# Minibinder design against a Burkholderia vietnamiensis glycoside hydrolase

The target was a glycoside hydrolase family 19 protein from Burkholderia vietnamiensis.

Target sequence: MNLTASIIAAGCGAAPARAAQWVVPIQAACDEYRISAPLDVAAFLATVGVESGRLVYTREIWGPTLAQQSYEPPSKKASELGNTQPGDGRRFCGRGLIQVTGRRNYTLAAVGLGLDLVNHPELLEQPAHAALSAAWYWSSRKLSSL

Starting binder: MARRFFDRDGDEFLPFQREDVRRRLRRIFGARRRDFGPEISEEEVDDFVSLFVRLRDVFEEEGILR

Modelled complex:
Amino acid sequence: MNLTASIIAAGCGAAPARAAQWVVPIQAACDEYRISAPLDVAAFLATVGVESGRLVYTREIWGPTLAQQSYEPPSKKASELGNTQPGDGRRFCGRGLIQVTGRRNYTLAAVGLGLDLVNHPELLEQPAHAALSAAWYWSSRKLSSL
Amino acid sequence: MARRFFDRDGDEFLPFQREDVRRRLRRIFGARRRDFGPEISEEEVDDFVSLFVRLRDVFEEEGILR
Repeated sequence: MNLTASIIAAGCGAAPARAAQWVVPIQAACDEYRISAPLDVAAFLATVGVESGRLVYTREIWGPTLAQQSYEPPSKKASELGNTQPGDGRRFCGRGLIQVTGRRNYTLAAVGLGLDLVNHPELLEQPAHAALSAAWYWSSRKLSSL
Repeated sequence: MARRFFDRDGDEFLPFQREDVRRRLRRIFGARRRDFGPEISEEEVDDFVSLFVRLRDVFEEEGILR
């Protein structure tokens, strides 16, 4: 399916000018991971819109908040995220259009995208990689099955 | 109209039933919660439904979706 700025703006709930900046990276990600059926695109863009704050954020804002404090070991949340070293919570904070979070998930995304995300987590902030990580996650969890 | 249905309460019932949309959302959010946390709020779930339904309606209006 050919994505337009209008489709992305409506689907993500984003301002038109912001949506226009994301046409190329989101189209490329959808092509790579075969997100093409209209209802699949609608569900994908709605998820992206919620997770990215309407395409405003490719990285969560680090405070830390109370929730973010729990990303640091030792804690149950840190263990679930695979955050085993001091500083892992901030290092592997939510990034990309679907907010990949935690050392374990960055390691999985590194394999899935062919990028060294464990050593260079900031690569997920680049628009092309931010969109690809969202589509990769969508595909890996088979979220297109509706 | 094969694409529209009405239930006993008079609500319009589209080809993708509202419950089917909510079931898909629960799978997305369940995976997201398990994989990333923190938990998606009920407000964020409602926001997703609104965006999804609106874009679906746009696709129908533009003939992208039959």

Every structure here, and every gain, loss or tie, was computed rather than measured.

## Round 1: F48M

Binder F48, in helix 2, lay against target A46, T47 and V50. With methionine there, the design ranked higher and became the running best. M48 kept target A46 and T47, while binder F29 reached target V50 and binder L25 met target A43. The flexible side chain may have let helix 1 settle differently.

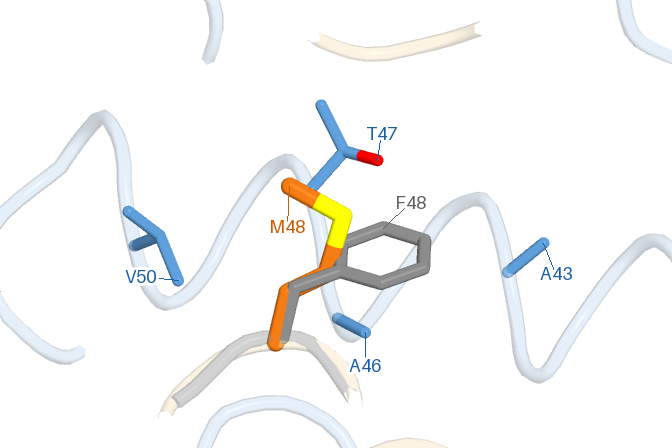
F48M, with the old side chain in gray, the new one in orange, and target A43, A46, T47 and V50 in blue. The close-ups each come from a single predicted structure, whose polar contacts are dashed; the text goes by what most predictions agree on, which may be fewer bonds.

## Round 2: R32L, D47E, L51V, L55M

Binder R32 in helix 1 and D47 in helix 2 formed salt bridges with target E51 and R54, respectively. In helix 2, L51 touched target C12 and A46, and L55 touched target I7, G11 and A42.

The variant ranked far lower and was dropped. Both salt bridges vanished, as did the arginine's hydrogen bonds to the target backbone at I98 and Q99, and V51 reached only target G11. Placing leucine against an acid was plausibly costly, though no edit was isolated.

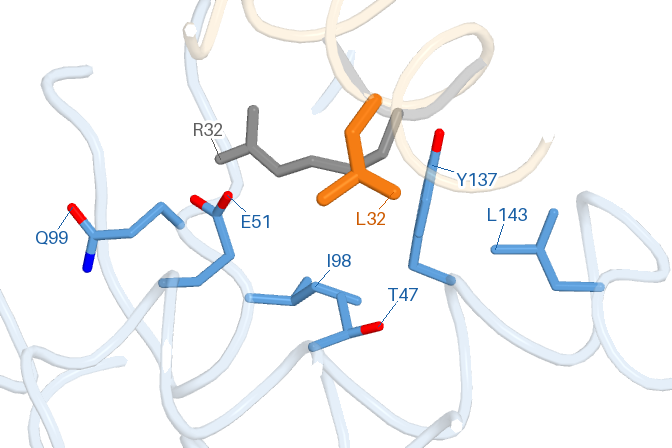
R32L beside target T47, E51, I98 and Y137.

## Round 3: P38E, I40W, M48F, R54A

In the binder's connecting loop, P38 grazed target Y71 and I40 had no stable contact. In helix 2, M48 touched target A46 and T47, and binder R54 brushed target A10 and G13.

This design was superior by the score, and all four edits were carried forward. E38 hydrogen-bonded to target Y71 and paired with target K77. W40 covered target T47 and V50 and hydrogen-bonded to target E51. F48 sat on target A43 and A46, while A54 made no lasting contact. The new loop contacts probably outweighed any cost of reversing round 1.

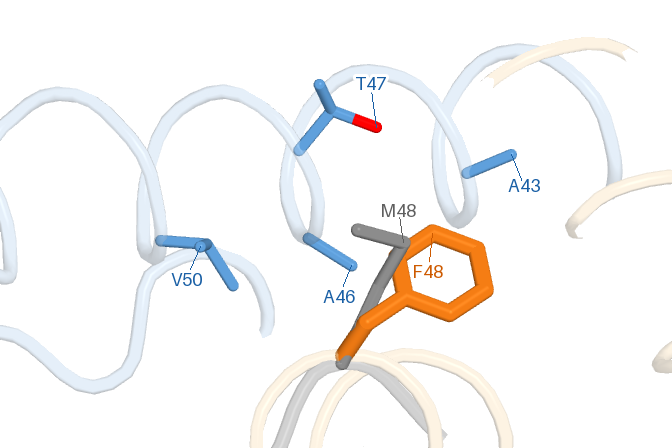
M48F beside target A43, A46, T47 and V50.

## Round 4: R24A, I28V, G37L, L51F

In helix 1, binder R24 touched target L39 and paired with target D40, and I28 rested on target W138. Binder G37, in the loop, skimmed target K77 and E80, while L51 met target G11, C12 and A46.

The variant ranked about level with the running best and was not kept. F51 additionally reached target G13, G49, V50 and R54, and V28 retained target W138. A24 lost the salt bridge, and L37 made only glancing contacts. Gains and losses may have cancelled.

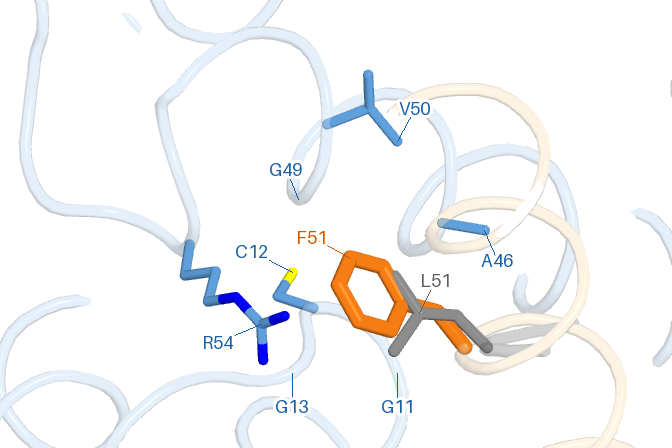
L51F among target G11, C12, G13, A46, G49, V50 and R54.

## Round 5: R23S, A31V, E44L, L51V

In helix 1, binder R23 had no regular partner, while A31 touched target R141 and hydrogen-bonded through its backbone to target Y137. In helix 2, E44 lay on target V50, and L51 on target G11, C12 and A46.

By the score, the result was far inferior. S23 stayed free, L44 kept target V50, and V31 touched target R141 and L143 without the backbone bond. Binder E38 lost both partners. V51 again reached only target G11, suggesting that valine was too short here.

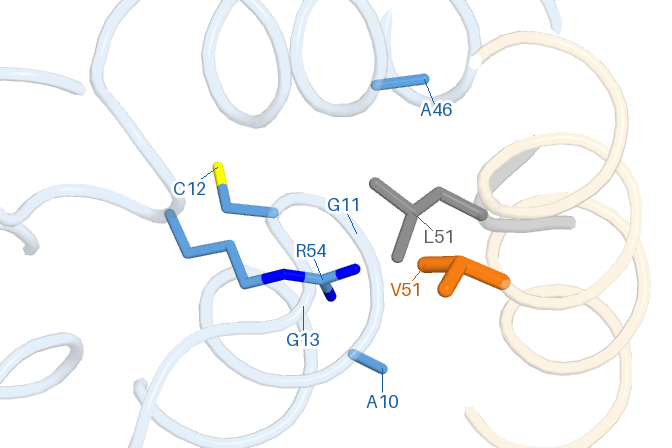
L51V near target G11, C12 and A46.

## Round 6: R23Y, F48Y, F52L, I64F

Binder R23 had no lasting contact. In helix 2, F48 covered target A43 and A46, and F52 covered target L39, A42 and A43. In the binder's tail, I64 touched target P38.

The design ranked lower, although Y23 gained target L146 and F64 moved to target M1 and I7. Y48 kept both alanines, but L52 left target L39, as did binder R24, R56 and L65. Thinner coverage of that leucine may explain the decline, even with binder F16 moving onto it.

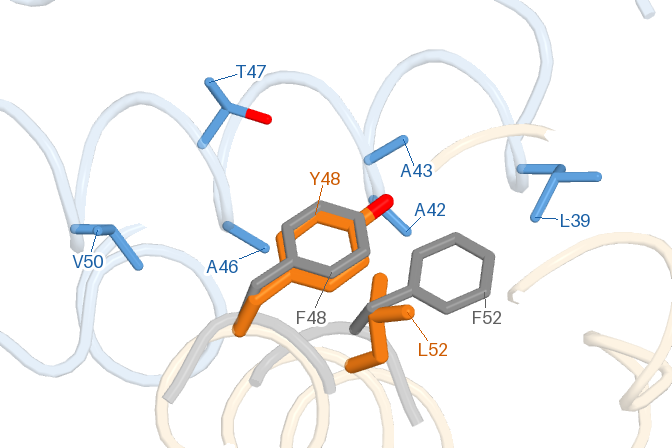
F48Y and F52L beside target L39, A42, A43 and A46.

## Round 7: R23Y, A31R, F36Y, L65Q

Binder R23 was unengaged, and A31 contacted target Y137 and R141. F36, at the end of helix 1, nestled among target V100, T101, N105 and Y137. In the tail, L65 lay on target P38 and L39.

These edits left the design far inferior by the score. Y36 only skimmed target K77 and L81, R31 grazed target R141, and neither Y23 nor Q65 held a contact. The added hydroxyl may not have suited the phenylalanine's pocket, and target R141 may have repelled the new arginine.

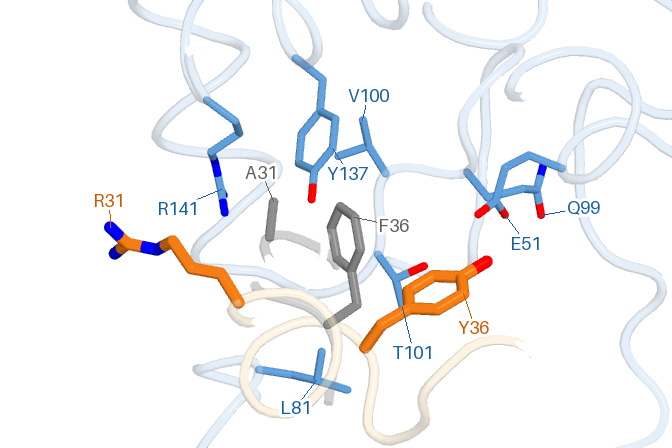
F36Y and A31R with target L81, V100, T101, Y137 and R141.

## Round 8: R8E

Binder R8 sat in a loop with no persistent target contact. Reversing its charge left the ranking essentially unchanged, and the running best stood. E8 found no partner either, so the position probably lay outside the interface.

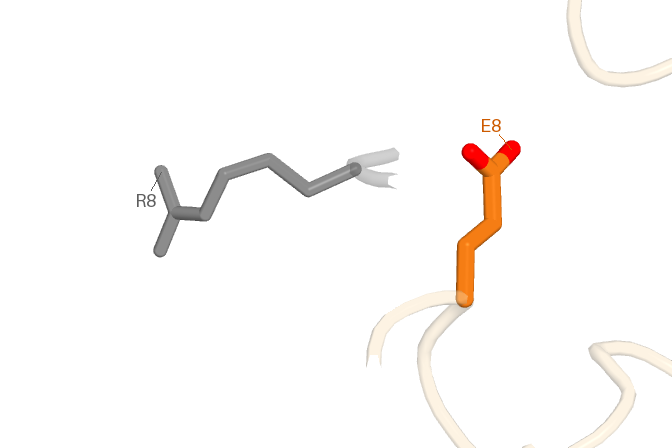
R8E, with the old binder laid onto the new pose and no target residue near enough to draw.

## Round 9: A31L, D35A, G37M, F59L

Binder A31 contacted target Y137 and R141. D35, also in helix 1, paired with target R141 and hydrogen-bonded to target Y137 and, through its backbone, target R104 and N105. G37 brushed target K77 and E80, and F59 in helix 2 covered target M1, I7 and P38.

The variant ranked far lower, and the binder shifted. L59 kept its neighbours, but L31, A35 and M37 had no stable contacts. Losing the aspartate's polar network was a likely contributor.

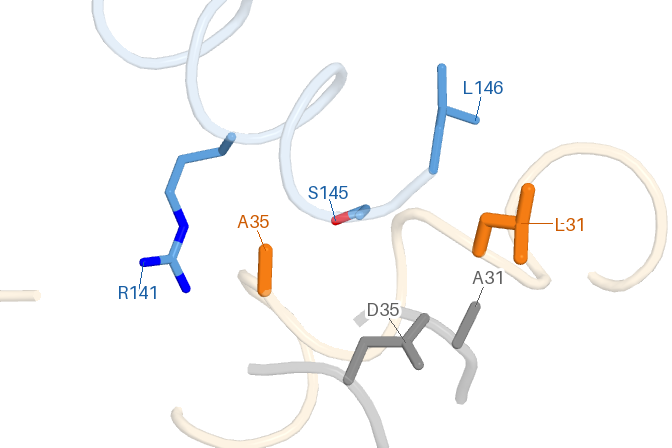
D35A and A31L with target R141, S145 and L146, the old binder laid onto the new pose.

## Round 10: R27K, E38D, E44L, L55Q

Binder R27, in helix 1, hydrogen-bonded to the backbone of target K142, and E38 held target Y71 and K77. E44 touched target V50, and L55 touched target I7, G11 and A42.

The design was far inferior by the score. It could not be placed reliably on the target, so contacts cannot explain the result. A polar glutamine on a nonpolar patch and shorter side chains at binder positions 27 and 38 were possible causes.

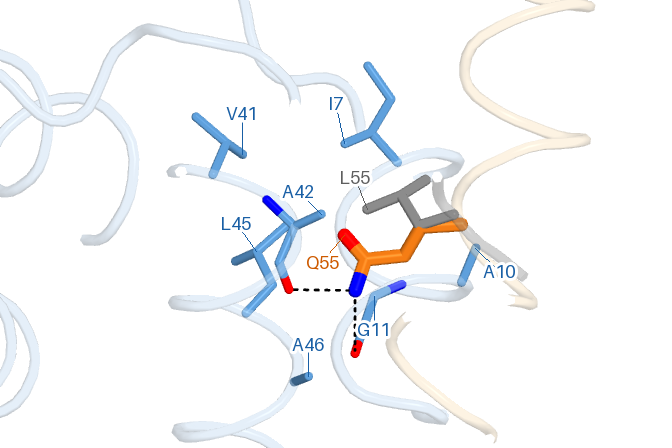
L55Q with target I7, G11 and A42.

## Round 11: R32Q, D35S, E44D, L51K

Binder R32 paired with target E51 and bonded to the backbone of target I98, while D35 engaged target R104, N105, Y137 and R141. E44 met target V50, and L51 met target G11, C12 and A46.

This combination ranked far lower, with a shifted pose. D44 kept target V50, but Q32 disengaged and S35 merely brushed target T101. K51 brought a positive charge close to target R54. Lost salt bridges and added repulsion probably acted together.

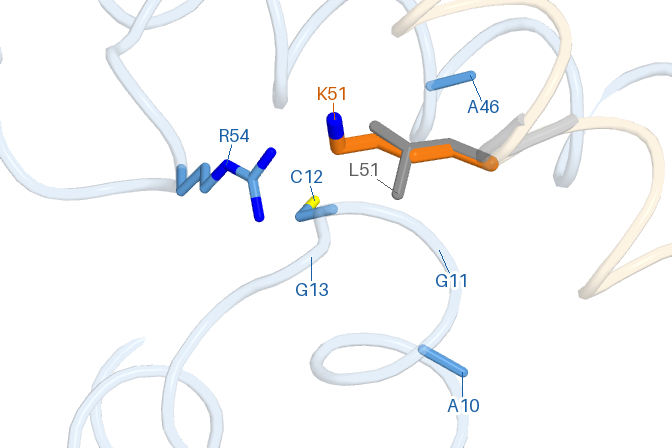
L51K beside target G11, C12, G13, A46 and R54.

## Round 12: L51F

Binder L51, resting on target G11, C12 and A46, was changed alone. The score judged the two designs about equal, so leucine stayed. The ring again extended to target G13, G49, V50 and R54, while binder L65 lost target P38. Broader contact here was apparently not enough by itself.

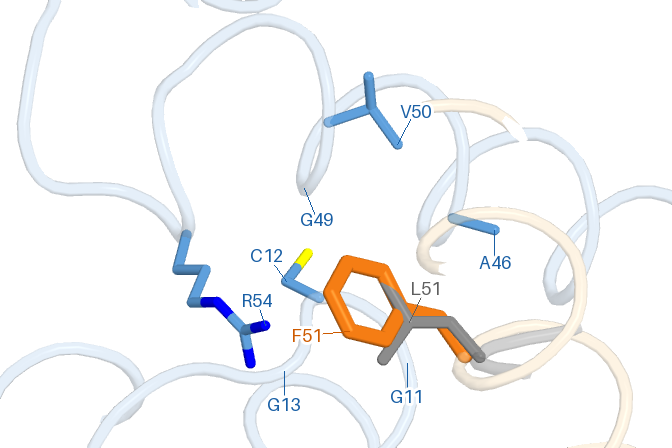
L51F against target G11, C12, G13, A46, G49, V50 and R54.

## Round 13: R8E, I28V, D47Q, L51F

Binder R8 had no target partner, I28 touched target W138, D47 paired with target R54, and L51 lay on target G11, C12 and A46.

The design ranked higher and became the running best, with all four edits retained. V28 touched target T47 as well as W138, F51 made its broader contacts, and E8 remained free. Q47 gave up the salt bridge and only grazed target V50 and R54. R8E and L51F had each been neutral alone, so the gain presumably needed I28V, D47Q or a combination of edits. The contacts did not settle which.

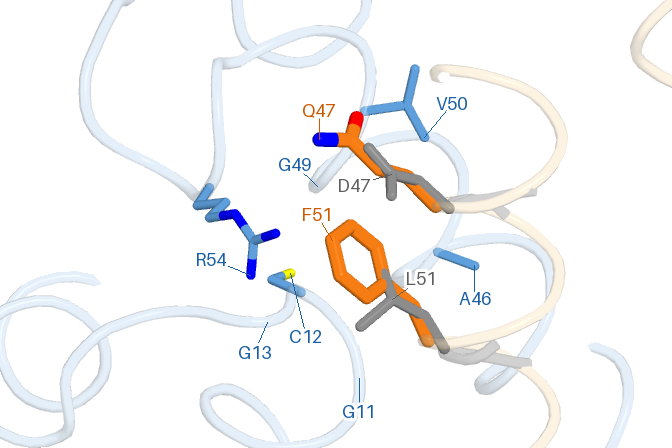
L51F and D47Q near target C12, A46, V50 and R54.

## Round 14: R24I, R27V, G37A, E44F

Binder R24 lay on target L39 and A43. R27 touched target L143 and hydrogen-bonded to target S145 and the backbone of target K142. G37 skimmed target K77, and E44 met target V50.

By the score, this variant was far inferior. F44 touched target V50 and E51, but the binder moved, I24 and A37 held nothing, and V27 only brushed target S145. Backbone bonds from binder A31 and D35 also broke. The long arginines may have helped hold helix 1 in place.

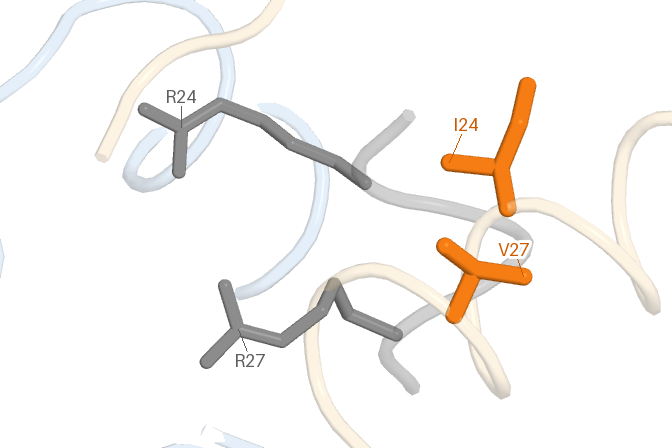
R27V and R24I, with the old binder laid onto the new pose and no target residue near enough to draw.

## Round 15: A31W, F36M, E44F, F51L

The backbone of binder A31 bonded to target Y137, and F36 filled the pocket of target V100, T101, N105 and Y137. E44 touched target V50, while F51 spanned target G11 to G13, A46, G49, V50 and R54.

The result ranked far lower. W31 lay against target Y137, R141 and L143 but lacked the backbone bond. M36 lost target V100, L51 kept only target C12 and A46, and F44 stayed on target V50. Since leucine and phenylalanine had tied in round 12, crowding by tryptophan or poorer pocket filling seemed likelier causes than F51L.

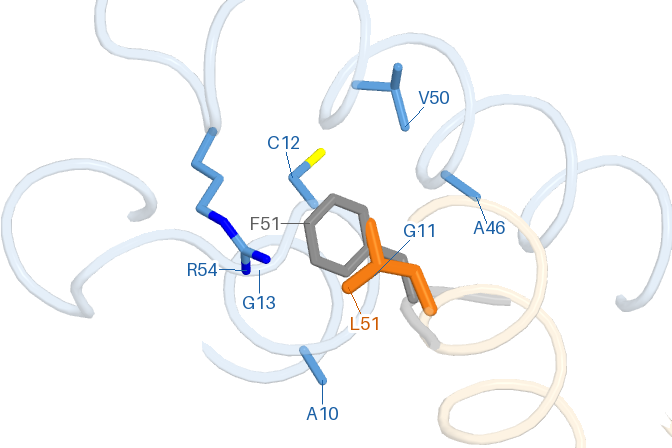
F51L near target G11, C12, A46 and V50.

## Round 16: D35Y, F36M, E38Q, L65H

Binder D35 engaged target N105, Y137 and R141, next to F36 in its pocket. E38 held target Y71 and K77, and L65 covered target P38 and L39.

The variant proved far inferior by the score. Y35 had no lasting contact, M36 kept only target Y137, Q38 just brushed the glutamate's partners, and H65 grazed target P38. Removing two acids that faced basic target residues probably compounded the loss of packing.

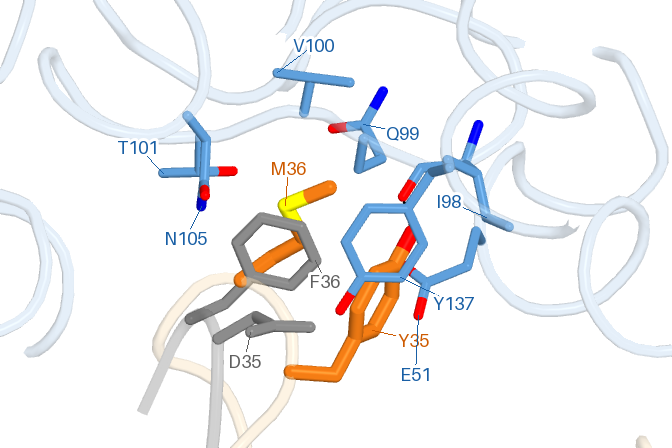
F36M and D35Y with target V100, T101, N105 and Y137.

## Round 17: F36D

Binder F36, seated among target V100, T101, N105 and Y137, was replaced alone. The design ranked lower and was set aside. D36 left those residues and made only a backbone hydrogen bond to target K77, while binder R32 lost its packing against target E51. A small charged group apparently could not replace the ring.

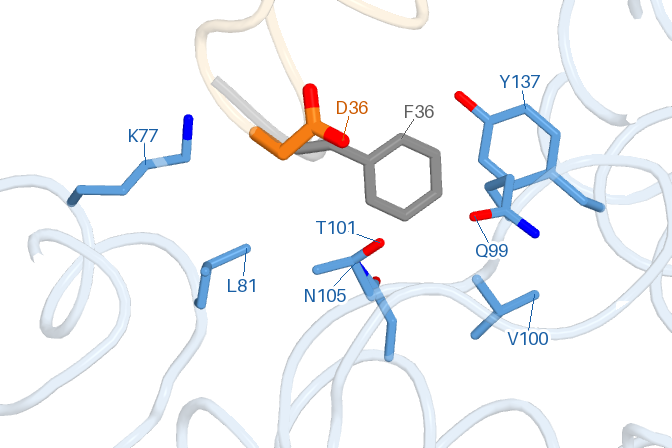
F36D with target K77, V100, T101, N105 and Y137.

## Round 18: R24K, R32H, A54L, F59R

Binder R24 touched target L39 and A43, and R32 held target E51 and I98. A54 skimmed target A10, and F59 covered target M1, I7 and P38.

The design ranked far lower, and its placement was too uncertain to assign contacts. Arginine on a nonpolar patch, or a histidine unable to keep the salt bridge to target E51, could have been responsible.

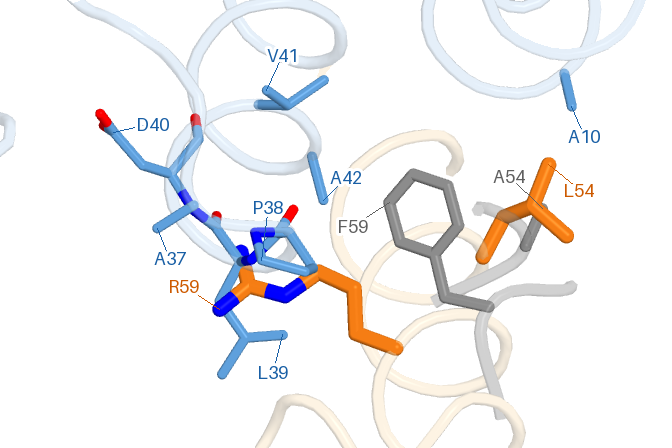
F59R and A54L near target A10, P38 and L39, with the variant laid onto the earlier design's pose.

## The overall best and what the target wants

The round 13 design was the overall best. It ranked far higher than the start, had a confidently predicted interface, and carried R8E, I28V, P38E, I40W, D47Q, L51F and R54A.

Final binder: MARRFFDEDGDEFLPFQREDVRRRLRRVFGARRRDFGEEWSEEEVDQFVSFFVALRDVFEEEGILR

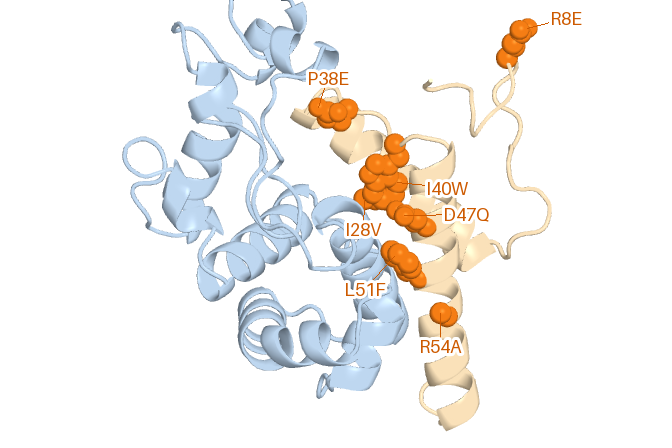
The final complex, with the target in pale blue, the binder in pale orange, and side chains that differ from the start as orange spheres.

The predictions favored a hydrophobic face on helix 2 and the tail. Binder F48, F52, L55, F59, I64 and L65 covered target M1, I7, G11, P38, L39, A42, A43 and A46. Methionine also served at binder position 48, outranking phenylalanine in the starting design. Position 51 accepted leucine or phenylalanine, whereas valine and lysine appeared only in much poorer designs.

Along helix 1 and the loop, the predictions favored complementary charges: binder R32 with target E51, D35 with target R141, and E38 with target K77. They also favored arginines at binder positions 24 and 27, a small residue at 31, and tryptophan at 40 over target T47 and V50. Binder F36, against target V100 and Y137, had direct support from a single edit.

The predictions argued against polar side chains on the hydrophobic face, bulk at binder position 31, and removal of those three charge pairs, although these warnings rested on grouped edits. The charge at binder position 8 made little difference, and the best design did without the salt bridge to target R54.